The target is a bacterial CENP-V/GFA domain-containing protein.

Target sequence: MLKGSCACGQVRYEIKGQLSGPITYCHCWRCRKHSGSSFRTTAGLDAAALTFVAGEDLLRSWQSSPGVQRFFAGCCGSPIDKRDETDPDRLGFRLGTLDSDPSMKAGMHYHVGSKAPWVEITDGLPQEPDGIPFGQRD

Starting nanobody, numbered sequentially along the chain: EVQLQASGGGLVQPGGSLRLSCAASGISLRRVVMSWYRQAPGKQREVVATIVRSGSTGYQDSVEGRFTISRDMAKNTVYLQMNSLKPEDTAVYFCNAFPPTSVFRSYWGQGTQVTVSS

A model of the two together, with the target as the first chain:
Amino acid sequence: MLKGSCACGQVRYEIKGQLSGPITYCHCWRCRKHSGSSFRTTAGLDAAALTFVAGEDLLRSWQSSPGVQRFFAGCCGSPIDKRDETDPDRLGFRLGTLDSDPSMKAGMHYHVGSKAPWVEITDGLPQEPDGIPFGQRD
Amino acid sequence: EVQLQASGGGLVQPGGSLRLSCAASGISLRRVVMSWYRQAPGKQREVVATIVRSGSTGYQDSVEGRFTISRDMAKNTVYLQMNSLKPEDTAVYFCNAFPPTSVFRSYWGQGTQVTVSS
């Protein structure tokens, strides 16, 4: 059982079991801008594994592309998950709000073609070289 | 149904070699990033080797020069050749297939135990 909360504590959730995919550092422009960080830490998760125990009614979303919604705590802005209507049983889960250790390290960098120029990757993790150049949007 | 079958683990002495295999069915290796991960008791699961869709490879510093990831497209199988094995390489090894989806759907094989003991 993993637990997490938004920055102000009003949105709280529990995850039954484990994250269902590798933990990744995503460098795409949407992940950078929506997180307010150089990259986003994310993993796949079964939608049925996530249960909100408080503040679910405070969630808001942004449609970042057709059929794709990025959910965040409306009270403080903390990103929670990404949902795709074509794969409703899965979530793109955002790890930054976890209060529990998932017992798994990040496994790769994703969309490194979009990496911010102030970041130097030195961790030796594998890099997927795709992505549009920094400063561009698609 | 996507399935990954990992095999080839075992007990070896320090300095020995093993070759792990991960046979994929239901998905083409051309469409996925393939990785080998390992997890020792009480430690976090970590990536040790990755081959991206173009065929380029990457390795954790501690295994670079000793481990080689490769794939056989005709057999739809990825391999990890492990040479110069050390006791610190002892772990359960897992393969992972990661297709580029919007919700980070990926697939894990069952683990195969590698034990390196003097």

All structures and binding effects described here are computed predictions, not measurements.

## Step 1: P100→L

The binder's P100, in CDR3, only grazes target Y110. The substitution P100→L is predicted to enhance affinity and gives the new running best. Leucine packs against target Y110 and E128, probably because its longer side chain reaches surface that proline cannot.

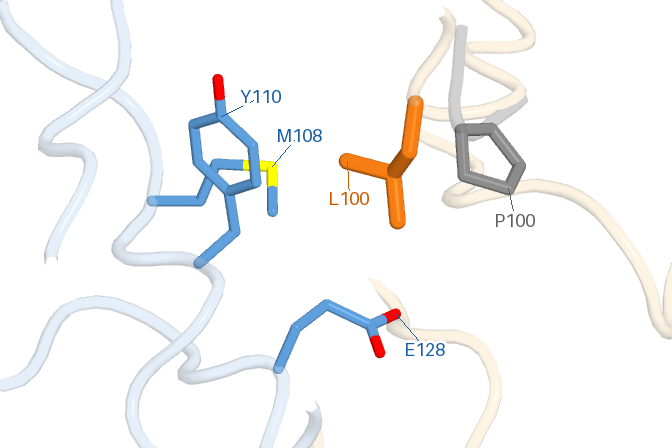
P100→L beside target M108, Y110 and E128, with the old side chain gray, the new one orange and target residues blue. The close-ups each come from a single predicted structure, whose polar contacts are dashed; the description keeps to bonds found in a majority of the models.

## Step 2: G58→I + S106→L

G58 in CDR2 brushes target G124 and P126, while S106 in CDR3 hydrogen-bonds to the target's G21 backbone. If both are replaced, the binder is expected to bind worse. I58 packs on target L125 and P126, and L106 on G21, but the hydrogen bond disappears. Position 106 may need a polar group.

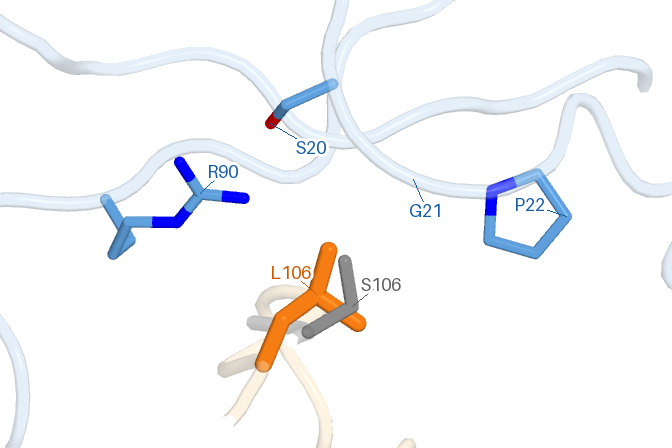
S106→L with target S20, G21, P22 and R90.

## Step 3: T50→R + F98→Y + L100→K

T50 in CDR2 rests on target P126, F98 in CDR3 on P22, T24 and M108, and L100 on Y110 and E128. Predicted binding after these substitutions is far worse than that of the running best. R50 adds a hydrogen bond to the target's G107 backbone, but Y98 retains only P22, and K100 shifts to H111. Polar groups may suit this largely nonpolar patch poorly.

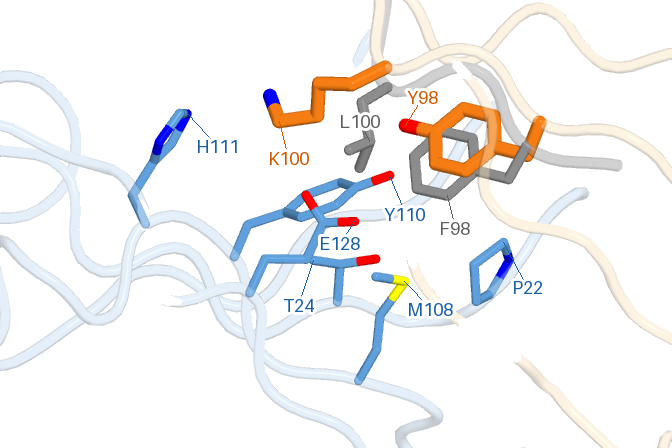
F98→Y + L100→K with target P22, T24, M108, Y110, H111 and E128.

## Step 4: V33→E + S54→I + S102→R

V33 in CDR1 contacts target M108 and E128, S54 in CDR2 skims P129, and S102 in CDR3 hydrogen-bonds with K82 and D84. The modeled combination appears to impair binding severely. No reliable pose emerges, although repulsion between E33 and target E128, or crowding by R102, is plausible.

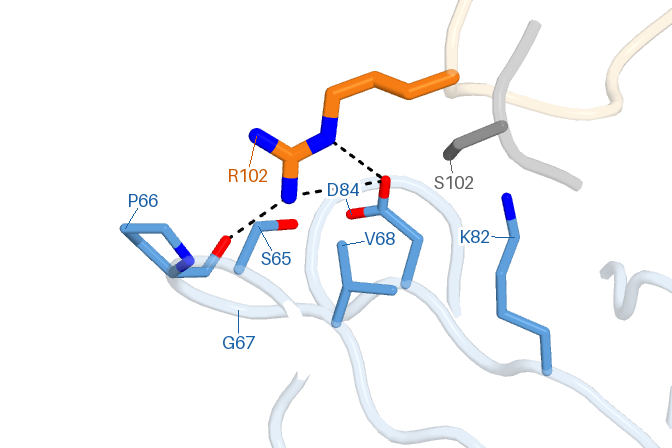
S102→R with target S65, P66, G67, V68, K82 and D84.

## Step 5: F98→Y + L100→P + F104→G

Alongside F98 and L100, this step alters F104 in CDR3, which covers target T24, T42, A43, G44, G92 and Y110. The change seems to hurt predicted binding. Y98 keeps the contacts of phenylalanine, but P100 loses target E128, and G104 retains only a backbone hydrogen bond to R90. Undoing step 1 and stripping away the ring probably both contribute.

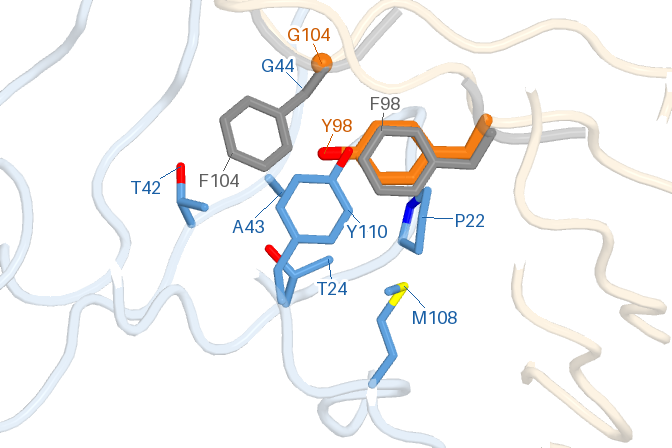
F104→G + F98→Y with target P22, T24, T42, A43, G44, M108 and Y110.

## Step 6: S102→D + R105→Y

S102 hydrogen-bonds with target K82 and D84, and its CDR3 neighbor R105 forms a salt bridge with D87. The mutant is predicted to be strongly affinity-reducing. The pose shifts, D102 moves to target F134, and Y105 offers D87 a hydrogen bond in place of the salt bridge. Making the loop more negative probably clashes with these target aspartates.

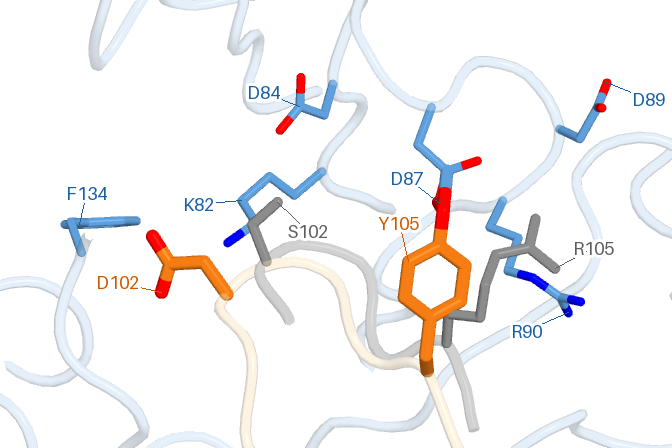
R105→Y + S102→D with target K82, D84, D87, D89, R90 and F134.

## Step 7: N96→T + F104→Y

N96 in CDR3 lightly touches target G21 and P22, and F104 lies across the T42–G44 strand. With both substitutions, the binder is expected to bind about equally well, and the running best stands. T96 makes no lasting contact, while Y104 stays on the strand but loses target G92, Y110 and the bond to R90. The site seems to tolerate either ring.

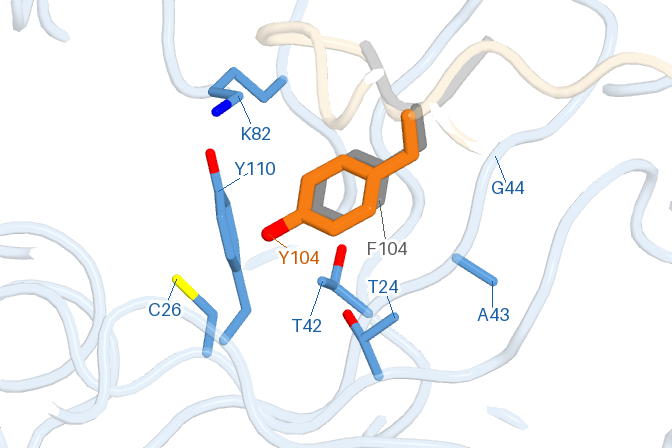
F104→Y with target T24, C26, T42, A43, G44, K82 and Y110.

## Step 8: V52→S + T57→N + F98→Y

In CDR2, V52 packs on target P126 and E128, and T57 grazes P126; F98 sits on P22, T24 and M108. Computed binding of the variant is worse than that of the running best. S52 hardly reaches target E128, N57 has no steady partner, and Y98 holds only P22. Reduced packing is a likely cause, though no single substitution can be blamed.

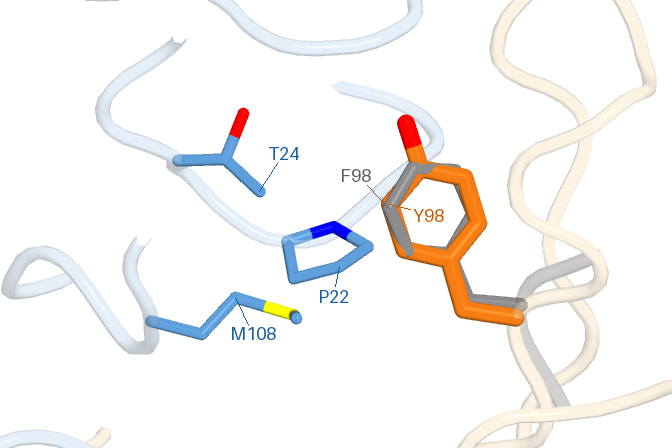
F98→Y with target P22, T24 and M108.

## Step 9: F98→V

Here F98 alone changes, at its site against target P22, T24 and M108. In the model, valine appears to impair binding greatly. It touches only P22, and the binder's S102 loses its hydrogen bonds to target K82 and D84. A short side chain here may fail to support the rest of CDR3.

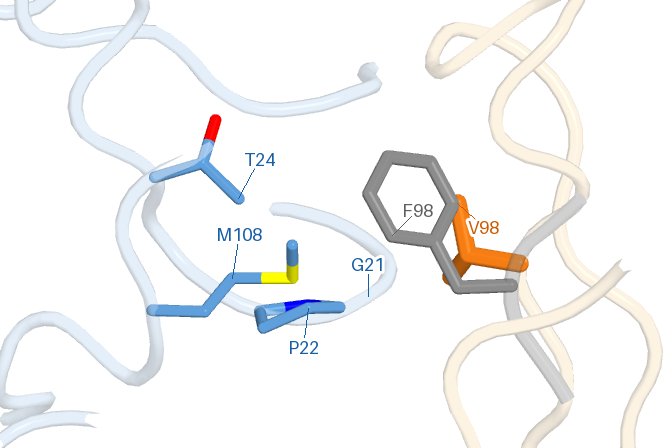
F98→V with target G21, P22, T24 and M108.

## Step 10: F98→L

The same ring, spanning target P22, T24 and M108, now becomes leucine. The change seems to do little to predicted binding and is not carried forward. Like valine, leucine touches only P22, so its direct contacts do not explain the difference. Its extra bulk may preserve the loop's shape: the binder's S102 keeps its bonds, and L100 picks up target M108.

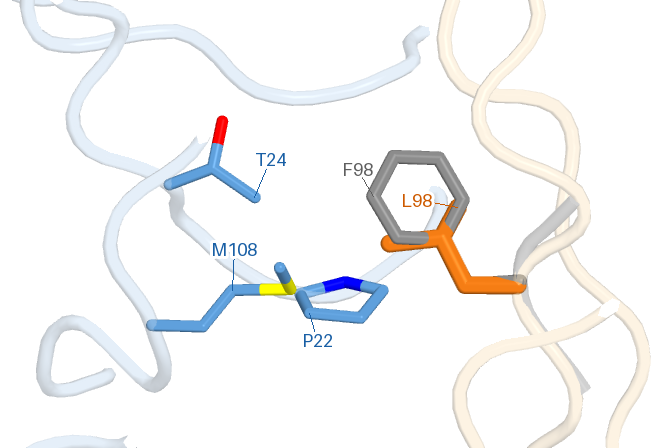
F98→L with target P22, T24 and M108.

## Step 11: F98→A

Alanine trims the side chain that meets target P22, T24 and M108 to a methyl group. This mutant is classed as strongly affinity-reducing in the prediction. A98 has no stable target contact, and the binder's S102 again loses K82 and D84. Together, the single substitutions suggest that position 98 needs hydrophobic bulk but not necessarily a ring.

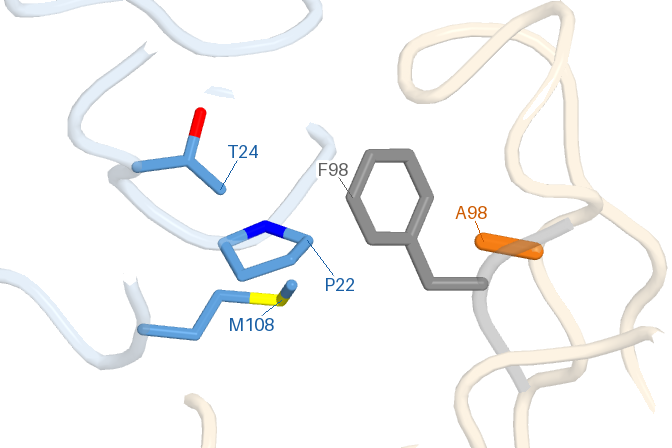
F98→A with target P22, T24 and M108.

## Step 12: R53→Y + F98→R

R53 in CDR2 forms a salt bridge and a backbone hydrogen bond with target E128, while F98 occupies the P22 patch. If both are replaced, the binder is expected to bind far worse. No dependable pose is found. Removing a charge pair and putting a charge into a nonpolar site could each be responsible.

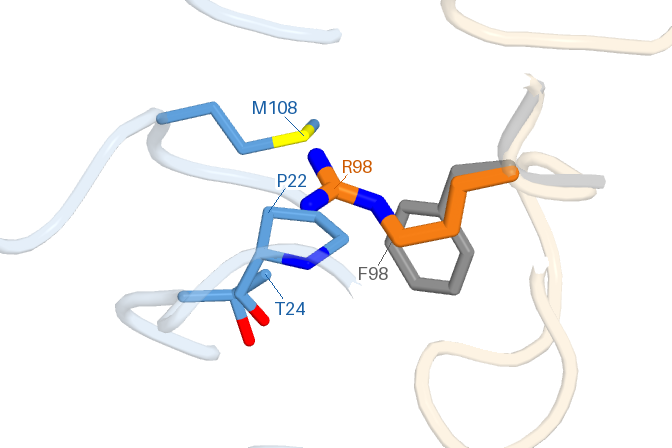
F98→R laid onto the earlier design's pose, with target P22, T24 and M108.

## Step 13: V103→T + F104→Q + S106→D

In CDR3, V103 contacts target R83, D84, D87, R90 and L91, F104 covers the T42–G44 strand, and S106 bonds to the G21 backbone. Predicted binding after these substitutions is better than that of the running best, which this variant replaces. T103 stays on target D84 and D87, Q104 leaves the strand but hydrogen-bonds to Y110, and D106 forms a salt bridge with R90. That charge pair is a plausible source of the gain, though it is not tested alone.

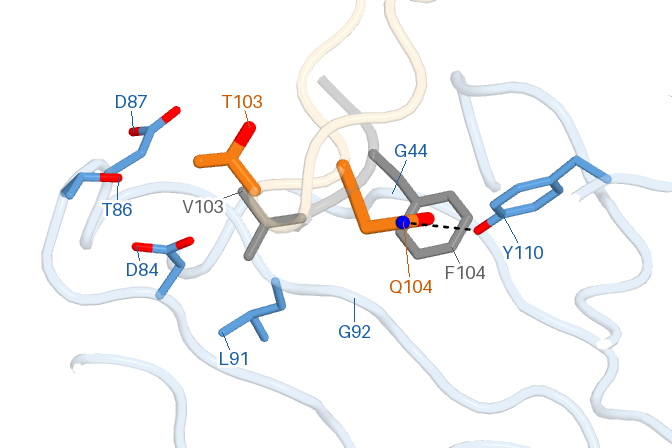
F104→Q + V103→T with target G44, D84, T86, D87, L91, G92 and Y110.

## Step 14: V52→A + Q104→F

V52 packs on target P126 and E128, while Q104 touches G92 and hydrogen-bonds to Y110 and R90. The modeled pair appears to enhance binding and becomes the running best. F104 returns to target T42–G44 and also reaches K82. A52 keeps only E128, but the binder's S54 and S56 gain hydrogen bonds to the target's Q127 backbone. Restored ring packing, a closer fit of CDR2, or both may account for the gain.

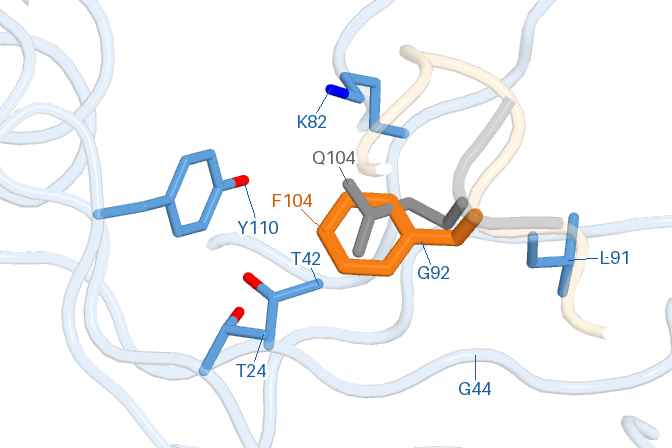
Q104→F with target T24, T42, G44, K82, L91, G92 and Y110.

## Step 15: S56→N + F98→L + D106→N

S56 in CDR2 bonds to the target's Q127 backbone, F98 rests on P22 and T24, and D106 bonds to S20 and G21 while pairing with R90. The change seems to hurt predicted binding badly. N56 keeps its hydrogen bond and L98 keeps P22, but N106 only brushes its former partners. Because F98→L was tolerated earlier, loss of the aspartate's interactions is the leading suspect.

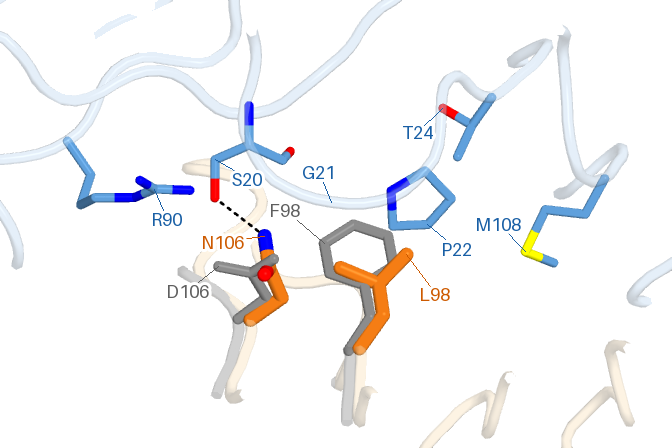
D106→N + F98→L with target S20, G21, P22, T24, R90 and M108.

## Step 16: R53→S + T103→D + R105→Y

R53 pairs with target E128, T103 lies against D84 and D87, and R105 forms salt bridges with D46 and D87. The prediction classes this mutant as strongly affinity-reducing. It yields no trustworthy pose. Removing both arginines while adding an aspartate beside acidic target residues probably spoils the charge match.

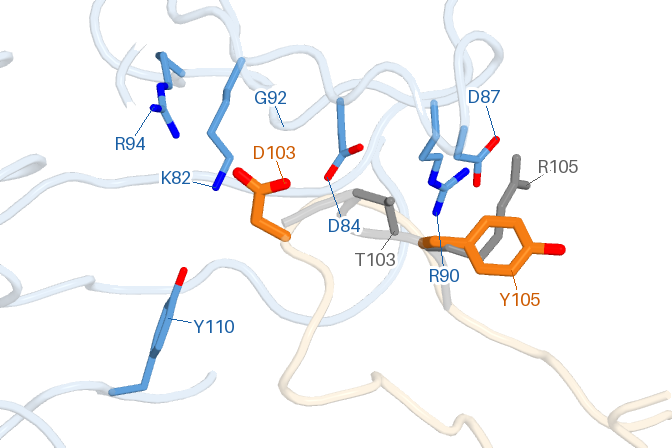
T103→D + R105→Y laid onto the earlier design's pose, with target K82, D84, D87, R90, G92, R94 and Y110.

## The final design

The best design comes from step 14 and differs from the start by V52→A + P100→L + V103→T + S106→D. It is predicted to bind far better than the starting nanobody, with a confidently modeled interface.

Final sequence: EVQLQASGGGLVQPGGSLRLSCAASGISLRRVVMSWYRQAPGKQREVVATIARSGSTGYQDSVEGRFTISRDMAKNTVYLQMNSLKPEDTAVYFCNAFPLTSTFRDYWGQGTQVTVSS

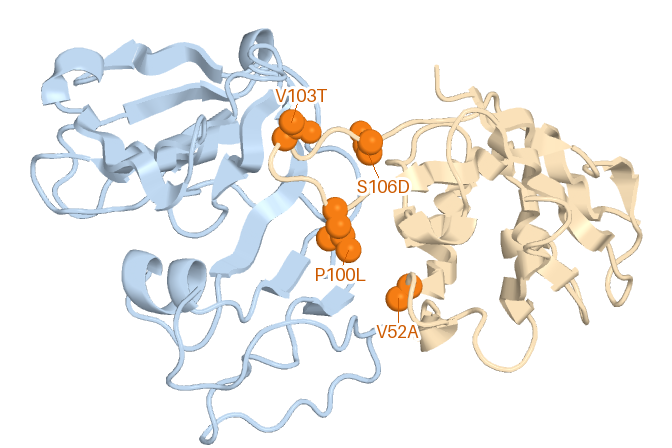
The final complex, with the target pale blue, the binder pale orange and side chains that differ from the start as orange spheres.

## What this target wants

The predictions favor hydrophobic bulk in the binder's CDR3: phenylalanine or possibly leucine at 98 against target P22, leucine at 100 against M108, Y110 and E128, and an aromatic ring at 104 over T42–G44. Only the preferences at 98 and 100 rest on single substitutions.

Around this core, the favored designs match charges, with binder R53 facing target E128, R105 facing D46 and D87, and D106 facing R90. Small residues complete the fit: binder A52, S54 and S56 along target P126–P129, and S102 and T103 beside D84.

The predictions argue against shrinking position 98 to valine or alanine. Less directly, they disfavor polar groups at 98 or 100, acidic residues at 102 or 103, loss of either arginine, and neutralizing D106.